# Side-chain recognition between a minibinder and a bacterial HAD family hydrolase

The target was a bacterial HAD family hydrolase with the sequence: MSNKKIYAFDVDDTLEISKGPVPVGELRRLRLEGHVVGLCGNWAVFTNAVPGWENLVSFLGPVGTSKEEFLRQIKKYCKANEYILVGNDPAVFGGSNDRGAASAAGWRFIQEQNFANGER

The starting minibinder had the sequence: MKEISDDELDKIKASIMKAFQTLVDELQQFLDSGDDEAAEEVIERLDELVDRLEELMDEFDLDEDQRSLFILLVFWADFAYEPWSERLAQQEE

Backbone model:
């Protein structure tokens, strides 16, 4: 069995192109390590800011549904050893509840700063 | 089934991702402006993109991981136009 994981990244306050600590290059690194990488958040900001984004990510969303439901559907259709959402913790930012959405969908949550510091 | 290299498959996936993003942006724009006729045309193009994905999955000898990624794109496309489909169904009354 490969050690394939699926990583979903929030955009705003998570990725460097939208005031977050996670460099876009880390998405490329995860893909080179054999992982599936996509976005779960304000993906239009990413596609406008990152030339060649279509070569970096394998899914964009949500579209017309909640983050929880989007993550649930990814897990239903795509097999992986682990499912990770990297995003904001509402206790720190007071924004959307990425931790709650991940927990409800059965995904592991990594706060954006911890991911930037090396947590995987 | 035909052979396809990992590099060729990645290019096809990237092209499909870009086409899908463009169509979803156009759909949202036309729905926001109330241009129902243009929105319907975009939905037809999303259907064609889904058909193309299904053709690719049948045409090439894909492994489980490759197939799973294409299935995700089909799911994504289906969710993009569901709100519009509900609007159209209501208008048939």
């Amino acid at each position: 069995m490969s050690n394939k994981k699926i990583y979903a990244f929030d955009v705003d306050d998570t990725l460097e192109i939208s005031k977050g600590p996670v460099p876009v290059g880390e998405l490329r690194r995860l893909r080179l390590e054999g992982h599936v990488v996509g976005l779960c958040g304000n993906w239009a900001v990413f596609t406008n800011a990152v030339p060649g984004w279509e070569n970096l990510v394998s899914f964009l969303g949500p579209v017309g549904t909640s983050k929880e439901e989007f993550l649930r559907q990814i897990k239903k259709y795509c097999k992986a050893n682990e499912y990770i959402l990297v995003g904001n913790d509402p206790a720190v930012f007071g924004g959307s509840n990425d931790r709650g959405a991940a927990s409800a969908a059965g995904w592991r949550f990594i706060q954006e700063q911890n991911f930037a510091n090396g947590e995987r | 089934m035909k052979e396809i290299s990992d590099d060729e498959l990645d290019k096809i996936k990237a092209s499909i991702m870009k086409a899908f993003q463009t169509l979803v942006d156009e759909l949202q724009q036309f729905l926001d402006s109330g241009d129902d006729e243009a929105a319907e045309e975009v939905i037809e193009r999303l259907d064609e993109l889904v058909d193309r994905l299904e053709e690719l999955m049948d045409e090439f000898d894909l492994d489980e991981d490759q197939r799973s990624l294409f299935i995700l794109l089909v799911f994504w496309a289906d969710f993009a136009y569901e709100p519009w489909s509900e609007r159209l169904a209501q208008q048939e009354e």

Every structure and binding outcome described here was predicted by computation, and none was measured.

## The binder's first and third helices

The first trial, A80Q in the binder's third helix, left predicted binding about the same. Neither the small alanine nor the longer, polar glutamine gave a reliably placed complex, and the starting design remained the baseline, the best design so far.

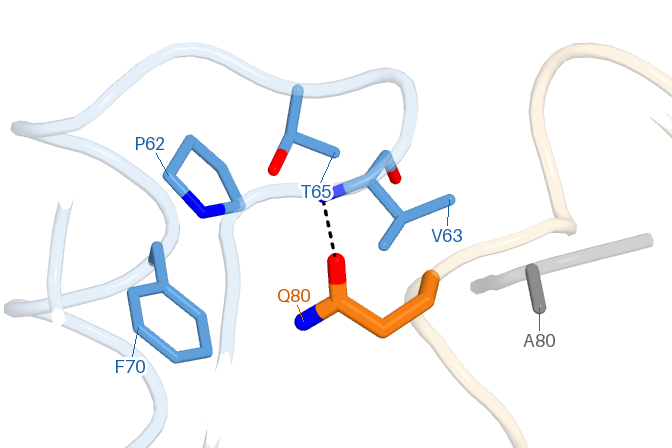
Binder change A80Q, with the old side chain gray, the new one orange, and target residues P62, V63, T65 and F70 blue. Each close-up shows one of several predicted models, with close polar atoms joined by dashes; the description keeps to bonds found in a majority of the models.

With A14N+K18F in the first helix, the design was predicted to bind worse. The pair added an amide and traded a positive charge for an aromatic ring, but the docking was too uncertain to explain the loss.

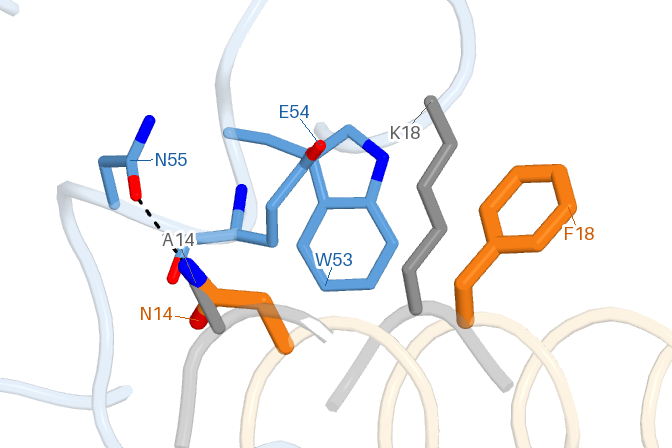
A14N+K18F beside target residues W53, E54 and N55.

V24M+L72E, spanning the first and third helices, was also predicted to bind worse. Replacing leucine with a charged residue may have been costly, although there were no dependable contacts and neither change was tested alone.

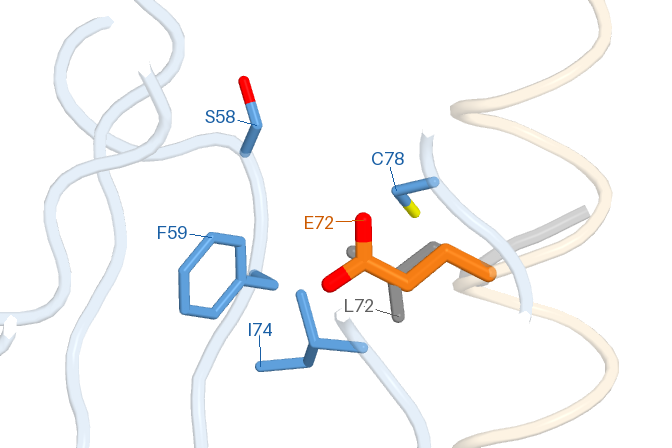
L72E with target residues S58, F59, I74 and C78.

A14Y came next and was predicted to bind worse. A bulky phenol replaced a small side chain, but with the binder's placement unresolved, the cause remained unclear.

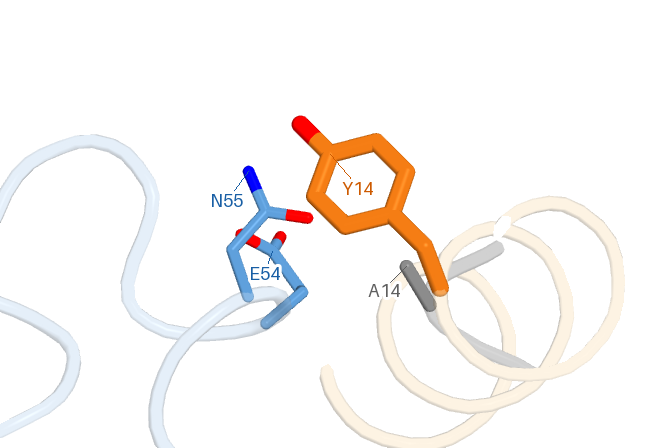
A14Y near target residues E54 and N55.

The trial of K13L+M17F gave worse predicted binding too. Making this stretch of the first helix more hydrophobic did not settle the binder on the target.

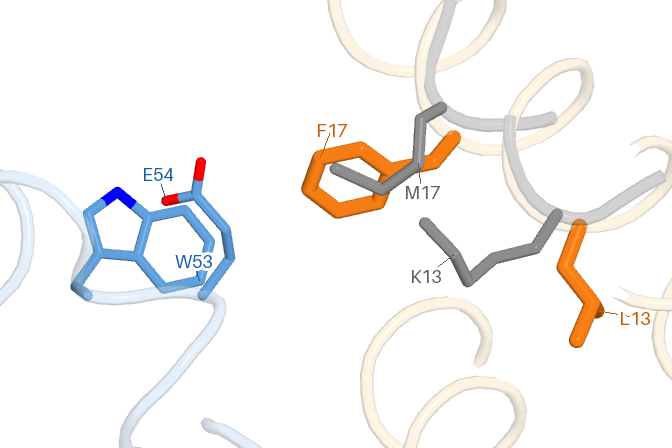
K13L+M17F near target residues W53 and E54, with the old binder laid onto the new pose.

K13H+P83V was predicted to bind better and became the baseline. The complex now had a well-defined arrangement. H13, whose ring can donate and accept hydrogen bonds, bonded to a target loop at N55, S58 and the backbone of E54, and also rested against S58. In the third helix, V83 lay against target T65. Removing proline restores a backbone NH and may have steadied that helix, but either change could have driven the gain.

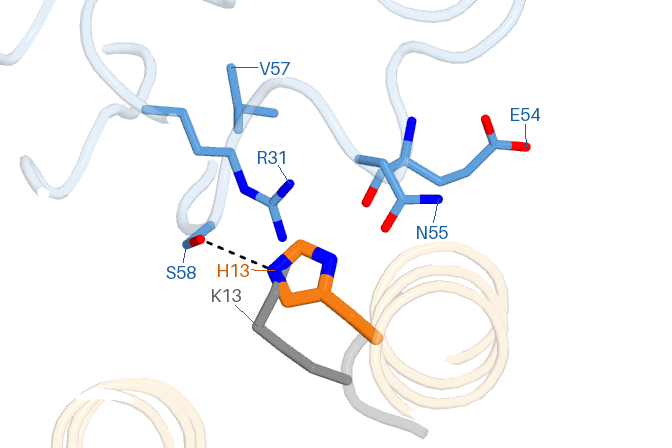
K13H among target residues R31, E54, N55, V57 and S58.

## Along and around the target's loop residues W53 to T65

Q28K made little difference to predicted binding and was not kept. Neither glutamine nor lysine at this first-helix position consistently reached the target. Elsewhere, binder A14 lost its packing with target E54, and binder W76 with target V63, at no evident cost.

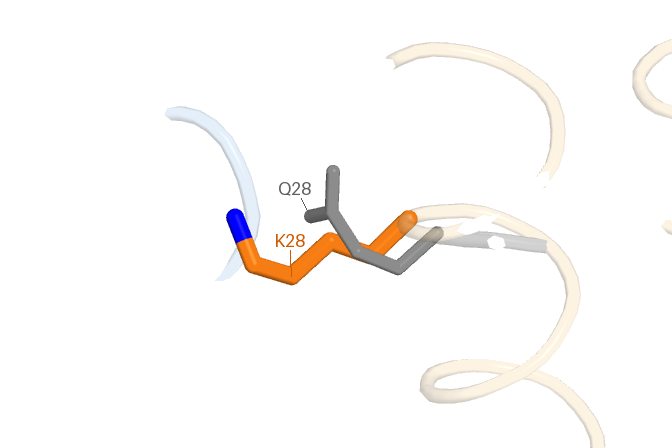
Q28K, with no target residue close enough to be drawn.

The design carrying D10Y+M17H was predicted to bind far worse. In the baseline, D10 made a backbone hydrogen bond to target N55, and M17 nestled among target W53, E54, V57, S58, F59 and L60. Afterwards the binder could no longer be placed reliably. A rigid, polar histidine plausibly suited that site less than flexible, nonpolar methionine, though the tyrosine may have contributed.

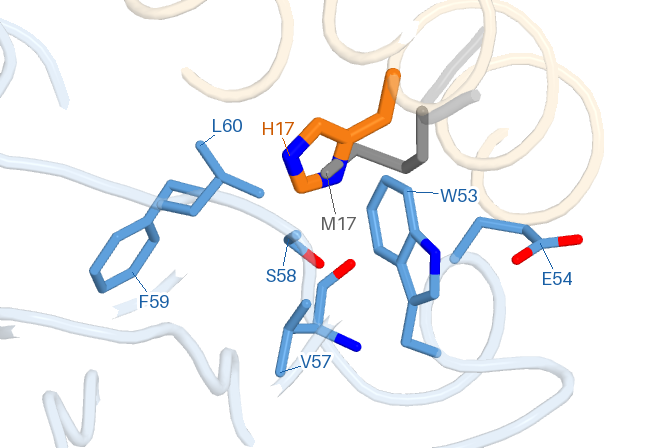
M17H among target residues W53, E54, V57, S58, F59 and L60.

Predicted binding held level with K18R, so the baseline stood. Arginine reproduced both the packing and the salt bridge that lysine made with target E54, suggesting that either long, positive side chain could serve.

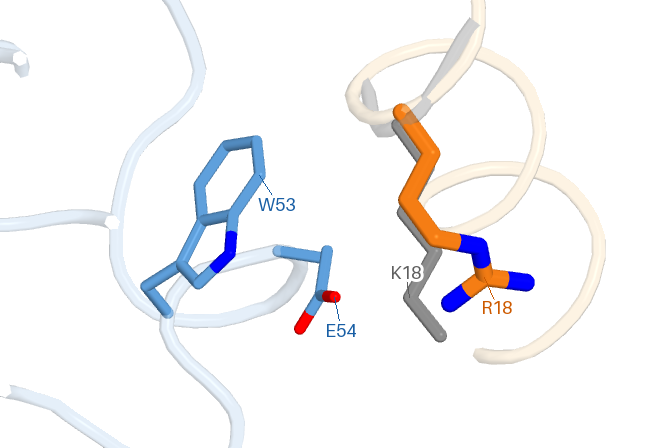
K18R beside target residues W53 and E54.

F79W, in the third helix, was likewise predicted to bind about as well and was set aside. Phenylalanine had touched target T65 and Q73, whereas the larger indole lay along target V63, G64 and T65. Binder F20 gained packing with target L60, and binder L72 replaced H13 in packing against target S58. These exchanges apparently balanced out.

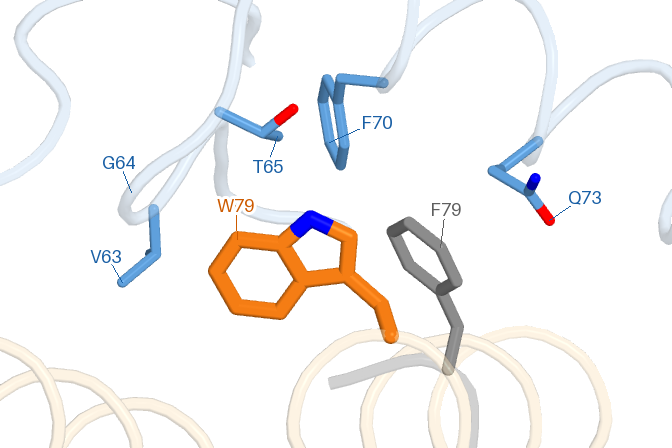
F79W with target residues V63, G64, T65, F70 and Q73.

For V24N+W76R, the prediction was worse binding. V24 had sat against target W43 and V63, and W76 against target F59, L60, V63 and F70, while the variant had no trustworthy docking. Burying an amide or a charge on such a nonpolar surface means shedding water without gaining polar partners, so both changes were plausible culprits.

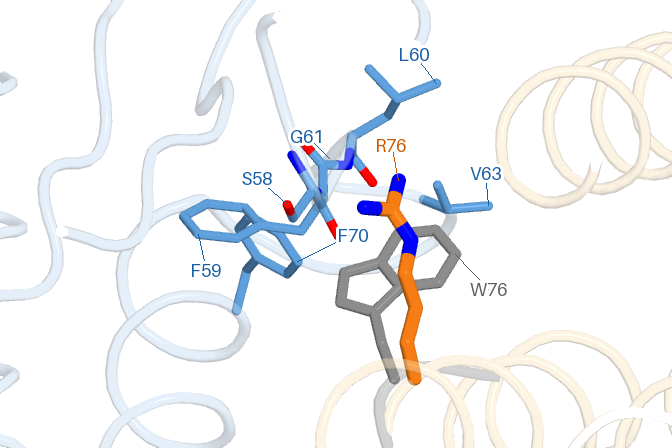
W76R near target residues F59, L60, V63 and F70, with the variant laid onto the earlier design's pose.

## The third helix and its surroundings

R87K was predicted to bind better and was carried forward. Arginine had only grazed target G64, whereas lysine packed against it. Glycine leaves the backbone exposed, and the slimmer lysine may have approached it more easily. Binder F75 also gained contact with target I74, while binder W76 lost target V63, so the benefit of this single change need not have been purely local.

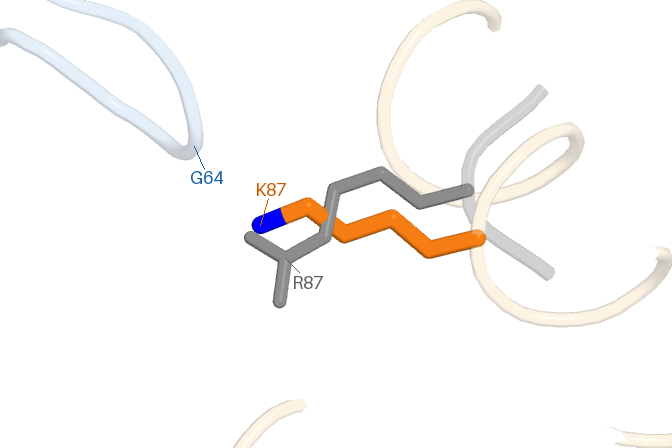
R87K next to target residue G64.

L72M+A80Q gave a design predicted to bind better again, and it became the baseline. L72 had reached only target C78, but M72 also met target I6, V36, S58 and F59. The longer, unbranched chain seemed to fit this largely hydrophobic patch more fully. Q80 packed against target V63, which alanine had merely brushed.

In the first helix, H13 gained a hydrogen bond and packing with target R31, D10 gained packing with target N55, and Q21 lost packing with target T47. A80Q alone had been neutral, which pointed toward methionine, but that earlier design lacked a defined interface, so the credit remained uncertain.

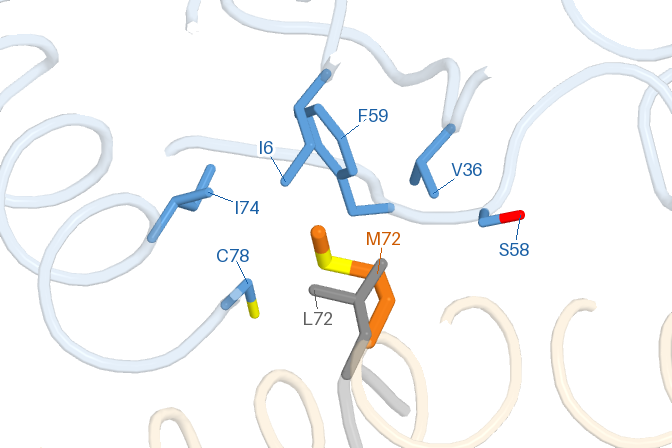
L72M among target residues I6, V36, S58, F59, I74 and C78.

With M1K+W84F, predicted binding was better still, and both changes joined the baseline. Position 1, in a binder loop, made no lasting target contact in either form. F84 kept the tryptophan's contact with target V63 and added target G64, while binder L69 came against target R31. A closer fit of the smaller ring was a reasonable explanation, although an indirect effect of K1 could not be excluded.

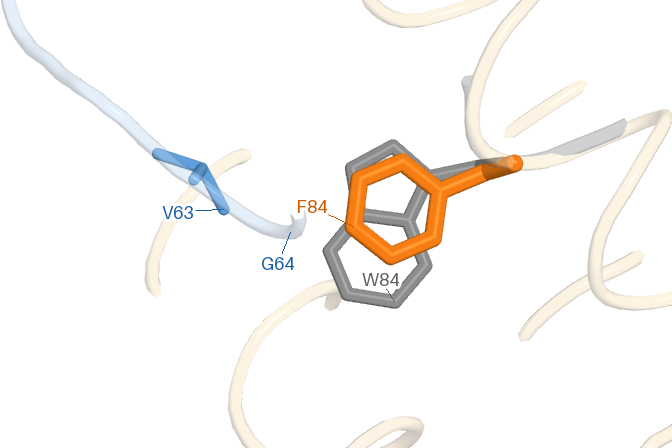
W84F beside target residues V63 and G64.

## The hydrophobic face and its polar border

V24I+F79I was predicted to bind far worse. I24 kept valine's contacts with target W43 and V63 and added target L60. F79 had lain across target T65, F70 and Q73, but I79 kept only Q73 and reached target Y77 instead. Other contacts shifted too: binder M72 traded target V36 for I74, and binder S68 gained a hydrogen bond to target K4. Losing the aromatic ring, crowding position 24, or both could have outweighed the new contacts.

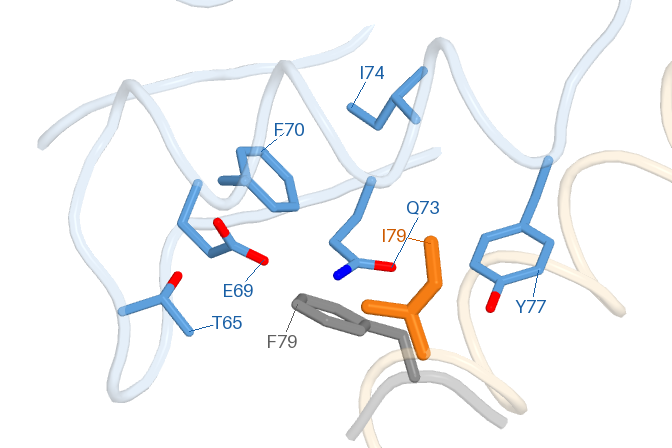
F79I with target residues T65, E69, F70, Q73, I74 and Y77.

K18R+L69W produced no appreciable difference in predicted binding and was not adopted. R18 again preserved the salt bridge with target E54, and W69 leaned on target R31 as leucine had, its extra bulk finding no new partner. Binder D65 gained packing with target G34, while binder D10 and H13 lost packing with target N55 and R31, respectively.

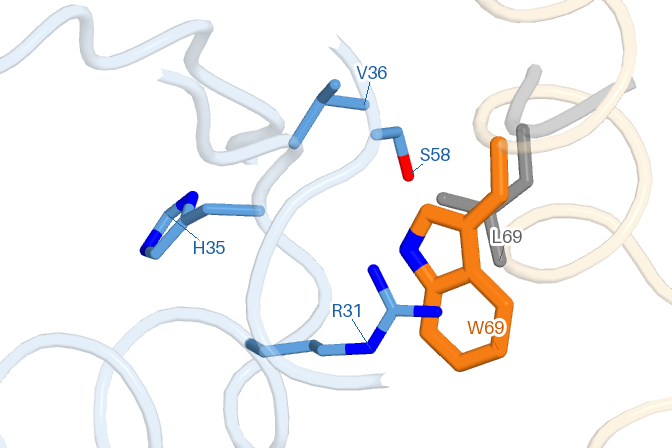
L69W near target residues R31, H35, V36 and S58.

The V24F+Q80Y variant was predicted to bind far worse. F24 added target L60 to valine's contacts, and Y80 hydrogen-bonded to the backbone of that same residue, whereas Q80 in this baseline only skimmed target V63. Binder W76 and F79 gained packing too, but binder D65 lost its salt bridge with target K4, and binder S68 and L69 parted from target K4 and R31. The two large rings may have levered the third helix out of its earlier position.

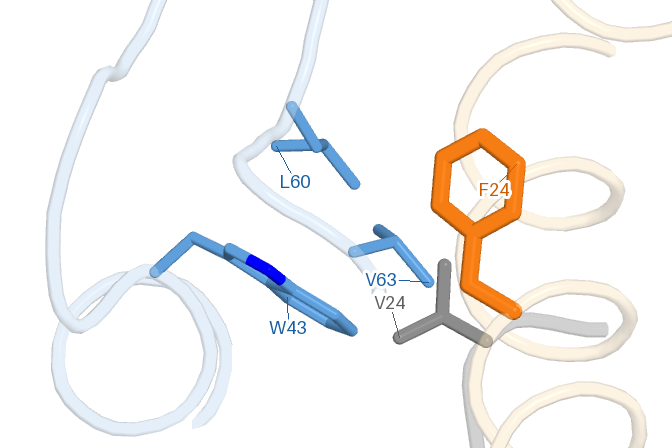
V24F beside target residues W43, L60 and V63.

Far worse binding was also predicted for H13Y+K87R. H13 had hydrogen-bonded to target R31, N55, S58 and the E54 backbone, while Y13 made only glancing contact with target S58. K87 had packed against target G64 and by now also bonded to its backbone, whereas R87 found no stable partner. Tyrosine probably could not reproduce the geometry of histidine's ring nitrogens, and the return to arginine undid an earlier gain, so both likely contributed.

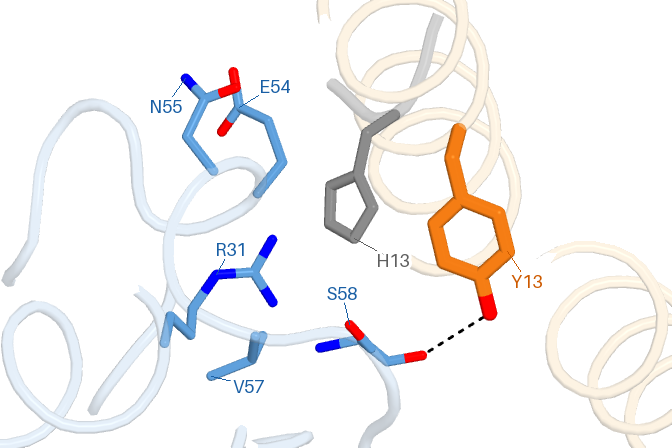
H13Y among target residues R31, E54, N55, V57 and S58.

Q28K+F79I was predicted to bind far worse than the baseline. Position 28 still had no steady partner, and I79 retained target Q73 but lost target T65 and F70. Farther away, binder D10 let go of target N55, and binder H13 lost packing with target R31. Because Q28K had been neutral on an earlier baseline, F79I was the likelier cause. Branched isoleucine apparently could not span the surface as phenylalanine or tryptophan did.

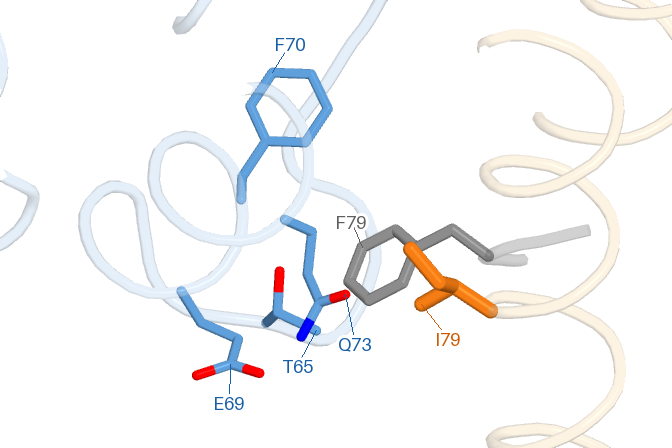
F79I with target residues T65, E69, F70 and Q73.

## The interface as a whole

The best design carried M1K+K13H+L72M+A80Q+P83V+W84F+R87K and was predicted to bind far better than the start, with a confidently modelled interface. Its sequence was: KKEISDDELDKIHASIMKAFQTLVDELQQFLDSGDDEAAEEVIERLDELVDRLEELMDEFDLDEDQRSLFIMLVFWADFQYEVFSEKLAQQEE

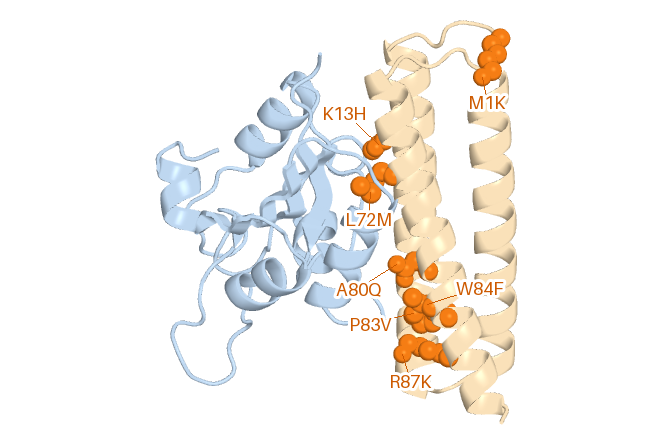
The final complex, with the target pale blue, the binder pale orange, and side chains that differ from the start as orange spheres.

On the binder's first helix, the predictions favored histidine at 13, hydrogen-bonding to target R31, E54, N55 and S58, beside a flexible methionine at 17 lying along the target loop from W53 to L60. Lysine and arginine served about equally at 18, opposite target E54. A small, nonpolar valine suited position 24, against target W43 and V63, although its alternatives were tested only in pairs.

On the third helix, they favored methionine at 72 for the patch around target I6, V36 and F59, and aromatic residues at 76 and 79 near target F70. Binder F75, never varied, covered target Q73, I74, Y77 and C78. Valine at 83, phenylalanine at 84 and lysine at 87 followed the target loop from V63 to T65. Of the retained changes, only lysine at 87 showed a predicted benefit on its own.

The predictions argued against isoleucine at 79, arginine at 87 and tyrosine at 14. Less directly, through paired changes, they discouraged tyrosine at 13, polar or charged residues at 17, 24, 72 and 76, and large rings at 24 and 80 together. Overall they favored compact polar partners for the target's exposed loop groups and well-fitted nonpolar side chains for its hydrophobic patches, with no reward for bulk alone.